# Minibinder design against a Clostridiales bacterium cupin

Target, cupin from Clostridiales bacterium: MDIVEYRGEDYSTVITYESWRVGLIRWAERFERIVYFERHNQTDEVFVLLCGEATLYIADEELNVTEYKMERGILYNVRRAEWHAITLLRDALVMVVENADTTTENSDYVYPDGSPVK

Starting binder: PPHGNGDSPIDQVASLVNKSLRIAEENGQGDDPDAALAYLRELARGVIDDEHYEDAERVVRRMLAQ

Modelled complex:
Amino acid sequence: MDIVEYRGEDYSTVITYESWRVGLIRWAERFERIVYFERHNQTDEVFVLLCGEATLYIADEELNVTEYKMERGILYNVRRAEWHAITLLRDALVMVVENADTTTENSDYVYPDGSPVK
Amino acid sequence: PPHGNGDSPIDQVASLVNKSLRIAEENGQGDDPDAALAYLRELARGVIDDEHYEDAERVVRRMLAQ
């Protein structure tokens, strides 16, 4: 049996098994405001707020944004290929579950003005 | 997110943009694009390449243009 506690900064994968992995997100400067959106073309991505405050942002193909202020313990499943981003307050902890084979090569990134990220 | 601790170029852009805006706000310069861009220039030196710096600059300008 494994017990994991994450006290670091930013995102970290904390458990990986076969086809899935669990990550934990703590605040970092890049989560202060939305600078870019990402989408993962080979996985859904489940977000769960564990403590503090965080907001999930979902963008459509035209980059129109819907904001979801997260409620603790509620599961937010971002579907494969959906544009998303997240902001955290300094005390937030967010759990993420997705396919373990998710990489930059099977993901896309875009600025809010529609220009591609390199 | 596959990027680990925010080490990718795009995550460095996001961090630098947000830090530049925060420093400008903390110094009472929140409405001054030139101040925020000056902070960005200093913070970005040696951290990101020219192409990503141009992206960061464009993002700062858009966020302040409201």
């Amino acid at each position: 049996m494994d017990i994991v506690e994450y006290r670091g900064e930013d995102y970290s994968t904390v458990i990986t098994y076969e086809s899935w992995r669990v990550g934990l997100i703590r605040w970092a400067e890049r989560f202060e405001r939305i600078v870019y959106f990402e989408r993962h073309n080979q996985t859904d991505e489940v977000f769960v707020l564990l403590c503090g405050e965080a907001t999930l942002y979902i963008a459509d193909e035209e980059l129109n944004v819907t904001e979801y202020k997260m409620e603790r313990g509620i599961l937010y499943n971002v579907r494969r290929a959906e544009w998303h981003a997240i902001t955290l307050l300094r005390d937030a902890l967010v759990m993420v579950v997705e396919n373990a084979d998710t990489t930059t090569e099977n993901s896309d990134y875009v600025y809010p003005d529609g220009s591609p990220v390199k | 997110p596959p990027h680990g601790n925010g080490d990718s170029p795009i995550d460095q852009v996001a961090s630098l943009v947000n830090k530049s805006l925060r420093i400008a706000e903390e110094n009472g310069q929140g409405d001054d694009p030139d101040a925020a861009l000056a902070y960005l220039r200093e913070l970005a030196r040696g951290v990101i390449d020219d192409e990503h710096y141009e992206d960061a600059e464009r993002v700062v300008r858009r966020m302040l243009a409201q």

All structures and outcomes here were computed by a predictive model, and none was measured experimentally.

## Helices 1 and 3 around target E29–V35

The first design carried K19L, and predicted binding was unchanged. Leucine lay against target E29 as lysine had, suggesting that a positive charge added little here. The starting binder remained the running best.

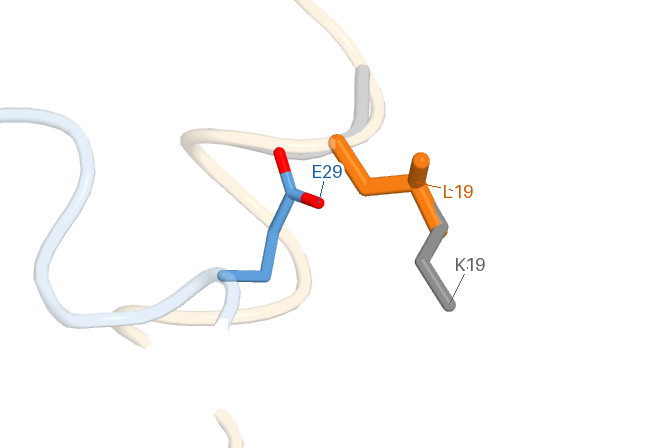
K19L beside target E29, with the old side chain gray, the new one orange and target residues blue. Each close-up shows one of several predicted models, with close polar atoms joined by dashes; the text follows the consensus of the predictions, so the two can differ.

Together, L21I, V59S and M63N were predicted to be neutral and were not kept. I21 preserved the contact with target R33, the small S59 nearly lost touch with target V35 and Y111, and position 63 switched from V35 to R33.

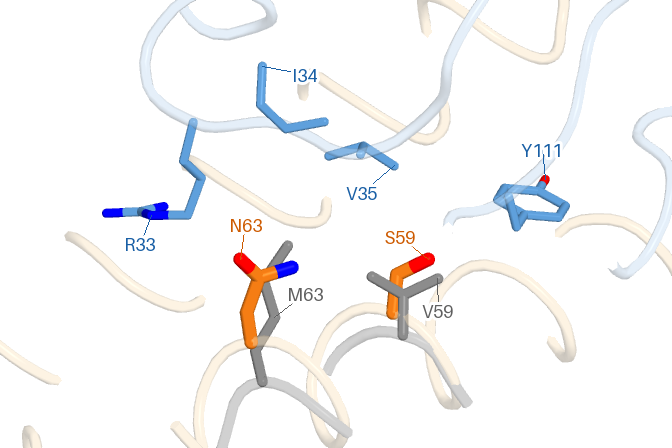
M63N and V59S with target R33, I34, V35 and Y111.

With R22T, predicted affinity fell sharply, and the binder could not be placed reliably. R22 in helix 1 had formed a salt bridge with target E29, despite the like charge of target R90 nearby. Short, uncharged threonine presumably could not replace that pairing.

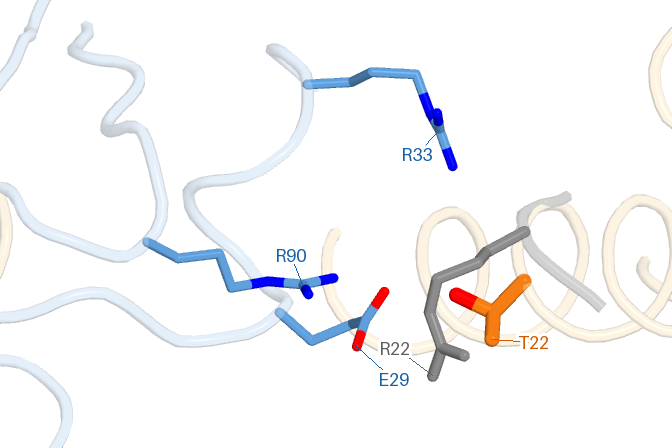
R22T overlaid on the earlier pose, with target E29, R33 and R90.

## The N-terminal loop and both contact helices

Combining P2R, L21T and E51L was expected to reduce affinity greatly. No dependable binding arrangement emerged, and the cause could not be isolated. P2 had rested against target H40 and T102–T104, L21 against R33, and E51 had formed a salt bridge with target K118.

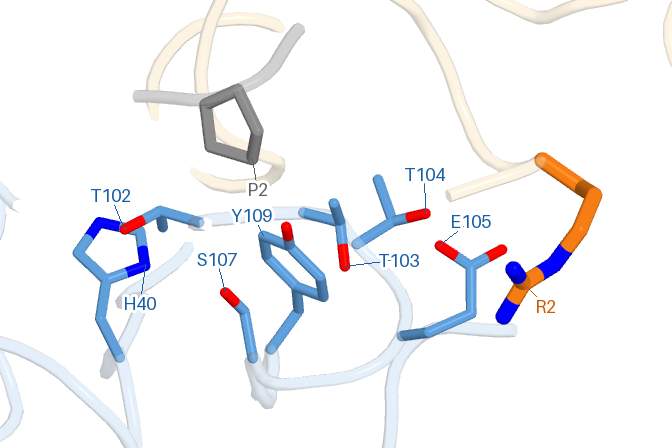
P2R overlaid on the earlier pose, near target H40, T102–T104 and Y109.

I10M, A14M and R62Y caused a large decrease in predicted affinity. M10 traded target Y111 for Y109, M14 kept alanine's neighbours R30, V35 and Y36, and Y62 touched target P112 as well as D113. Binder M63 lost its contact with V35. The methionines may have crowded the interface, but the contacts gave no clear explanation.

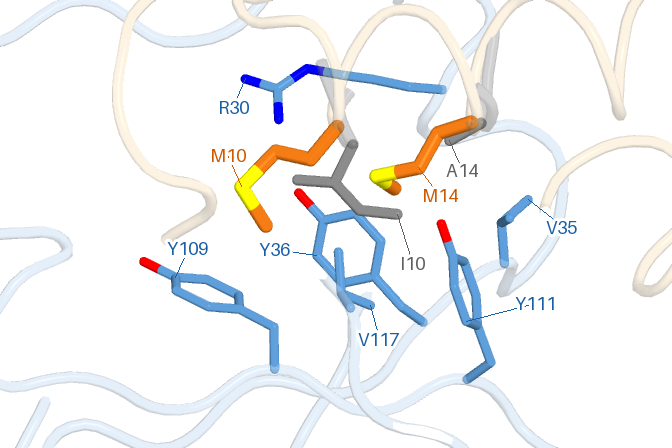
I10M and A14M with target R30, V35, Y36, Y109, Y111 and V117.

The design with P2F, G6P and K19E was predicted to be strongly deleterious, and its placement was uncertain. It enlarged one loop residue, stiffened another and put a negative charge where K19 had met target E29. Charge repulsion was one possible cause.

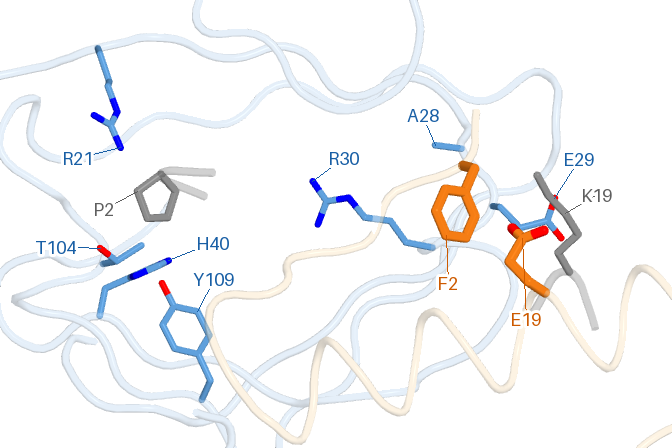
P2F and K19E overlaid on the earlier pose, near target E29, H40, T104 and Y109.

Predicted binding was also much reduced by G4W, L21E and R62K, leaving no trustworthy model of the complex. G4 had only grazed target D10, Y11 and R30, while L21 had touched R33 and R62 had touched D113. Tryptophan may have been too bulky for the loop, though no substitution was tested alone.

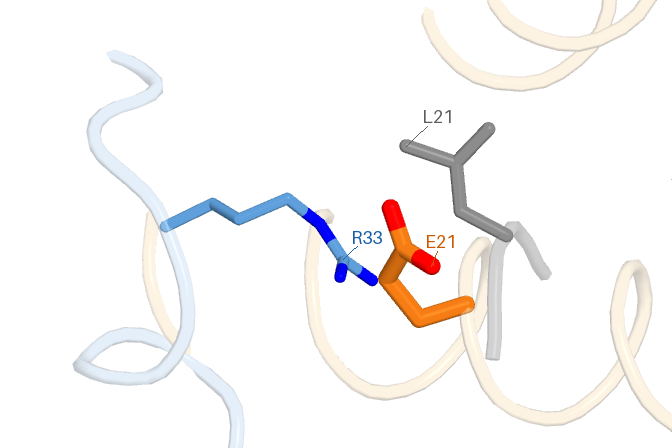
L21E overlaid on the earlier pose, beside target R33.

V59I, in helix 3, left predicted affinity about the same and was not adopted. Isoleucine stayed against target Y111 but lost V35. Like the earlier serine, it suggested a fairly permissive position.

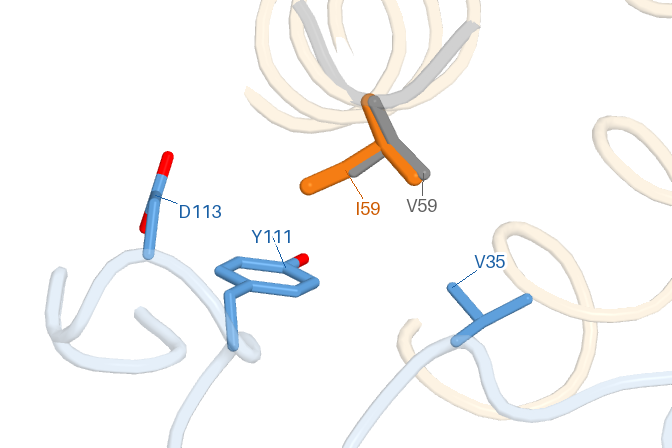
V59I with target V35, Y111 and D113.

Predicted affinity dropped steeply with G6P, D11F and D55F, and the model settled on no reliable arrangement. D11 had made a salt bridge with target R30 and a hydrogen bond with Y36, while D55 had hydrogen-bonded to target Y111. Phenylalanine can make neither kind of bond, which plausibly contributed.

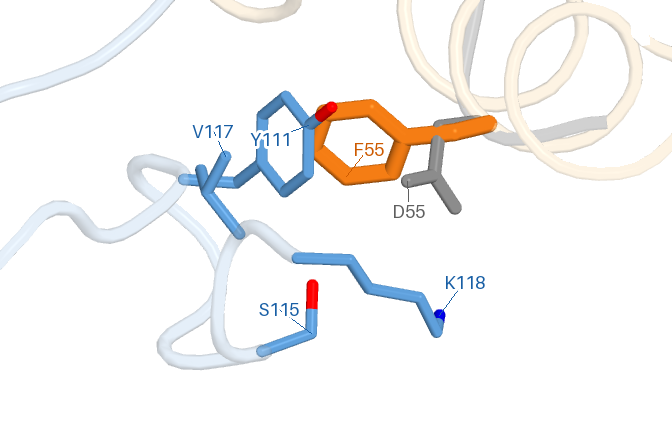
D55F overlaid on the earlier pose, with target Y111, S115, V117 and K118.

P2Q was predicted to be neutral, so the starting binder was still the running best. Glutamine exchanged proline's contacts with target H40 and T102–T104 for a hydrogen bond to Y109, while binder H3 stopped packing against that tyrosine. The gains and losses apparently balanced.

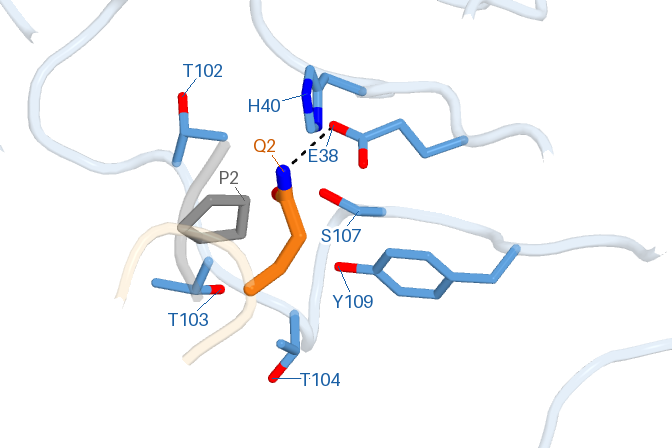
P2Q near target H40, T102–T104 and Y109.

With P2N, S15T and M63Y, predicted affinity increased, and this design became the running best. N2 only brushed target Y11 and E38. T15 rested against target E29, which serine had hardly reached. Y63 gave up methionine's contact with target V35, lying against R33 and hydrogen-bonding to the I34 backbone. These helix contacts may have supplied the gain, but no substitution could be credited alone. The salt bridge from binder E51 to target K118 disappeared, suggesting it was dispensable.

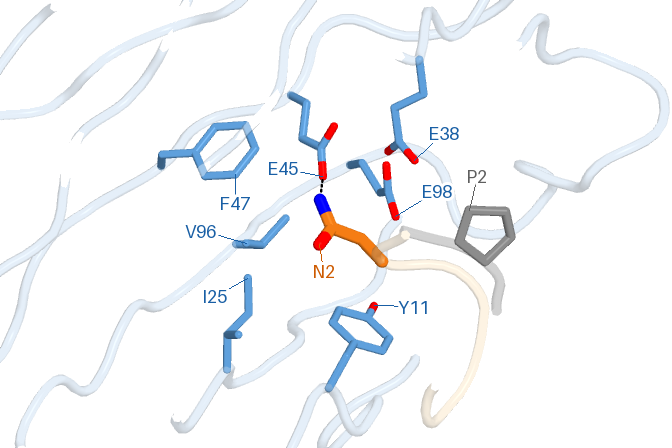
P2N with the old binder overlaid on the new pose, near target Y11, E38 and E98.

## The polar face of helix 1

Adding H3T, I10Y and N18L to the new running best was expected to reduce affinity markedly. T3 lost histidine's hydrogen bond to target H40, while the larger Y10 left target Y111 and reached T104, Y109 and K118. L18 still touched target E29 and R33 but lacked asparagine's hydrogen bonds to them. Binder T15, V17 and L21 also lost their contacts. Removing the N18 network was a plausible cause, though not an isolated one.

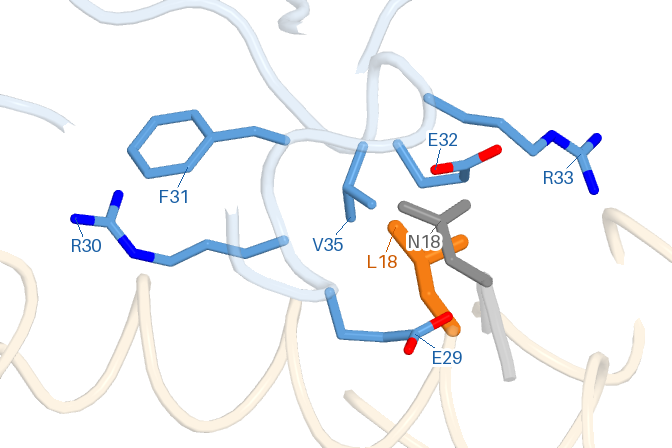
N18L with target E29–R33 and V35.

Predicted affinity fell with R22Y. Tyrosine made only glancing contact with target E29, R33 and R90, and a new salt bridge from binder E25 to R33 did not compensate. As with threonine, the likely cost was the lost charge pairing with E29.

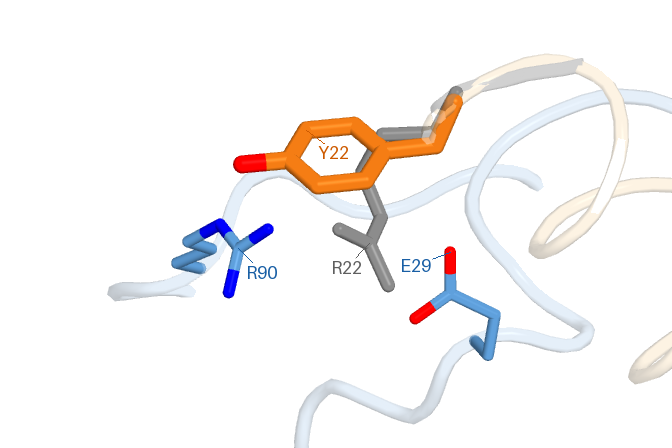
R22Y with target E29 and R90.

D11N left predicted binding unchanged and was not carried forward. Asparagine replaced the salt bridge to target R30 with a hydrogen bond and kept the one to Y36. Hydrogen bonding therefore seemed sufficient here, even without a charge.

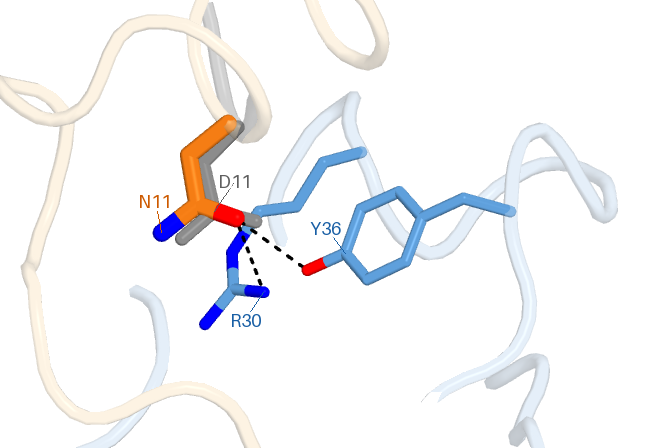
D11N with target R30 and Y36.

## Helix 3 near target P112, and the N-terminal loop

Predicted affinity rose with R62W, which joined the running best. Arginine had touched target P112 in the preceding best design, whereas tryptophan lay against both P112 and D113. Its broad ring probably covered this loop better. Tyrosine had made the same contacts in a design that fared poorly, but alongside the methionine substitutions. Elsewhere, binder N2 gained a hydrogen bond to target E98, which may also have helped.

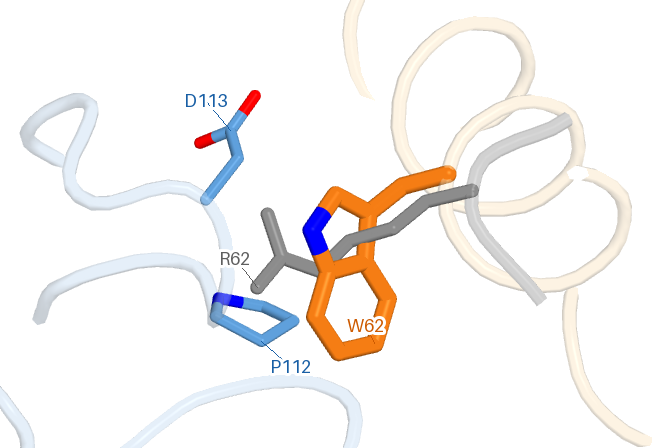
R62W with target P112 and D113.

The combination of H3N, G6P and D11N was predicted to be neutral and was not kept. N3 gave up histidine's contacts with target Y36, T104 and Y109, P6 just grazed target D10, and N11 again hydrogen-bonded to R30 and Y36. Binder N2 lost its bond to E98 without an evident net cost. Since G6P was tolerated here, it was unlikely to explain the earlier losses by itself.

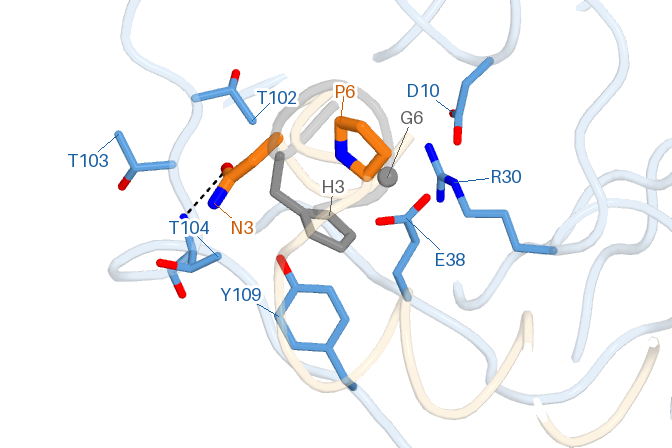
H3N and G6P near target D10, R30, T102–T104 and Y109.

## The overall interface

The best design carried P2N, S15T, R62W and M63Y. Its predicted binding was improved over the start, and its interface was modelled with confidence.

Final binder: PNHGNGDSPIDQVATLVNKSLRIAEENGQGDDPDAALAYLRELARGVIDDEHYEDAERVVRWYLAQ

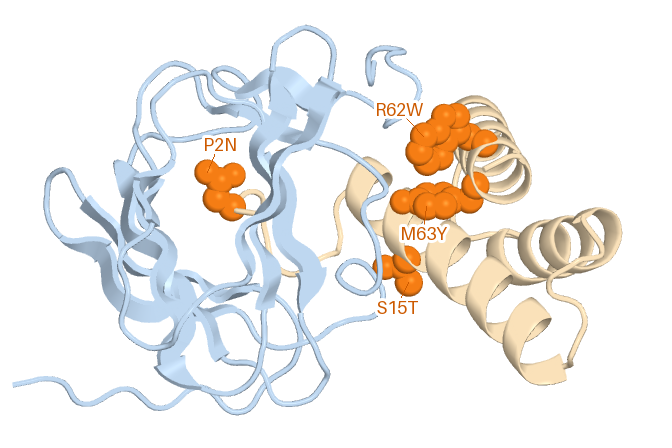
The final complex, with the target pale blue, the binder pale orange and side chains that differ from the start as orange spheres.

The predictions favor a polar helix 1 face against target E29–Y36. The clearest preference was for arginine at binder position 22, paired with E29. They also favor retaining N18 for its hydrogen bonds to E29 and R33, and aspartate or asparagine at 11 for R30 and Y36. I10 and A14 supplied compact nonpolar packing around Y36, and enlarging them appeared risky, although this was only tried in combinations.

On helix 3, the predictions favor tryptophan at 62 against target P112 and D113. Tyrosine at 63, reaching R33 and the I34 backbone, was favored as part of a set with N2 and T15. D55 and R58 supplied polar contacts to target Y111, D113 and S115, though neither was changed alone.

Binder position 59 and the N-terminal loop tolerated modest changes, as did position 19. The predictions argue against removing R22 and, less directly, against replacing D11, N18 or D55 with hydrophobic residues, putting bulky side chains in the loop, or placing an acid beside target E29.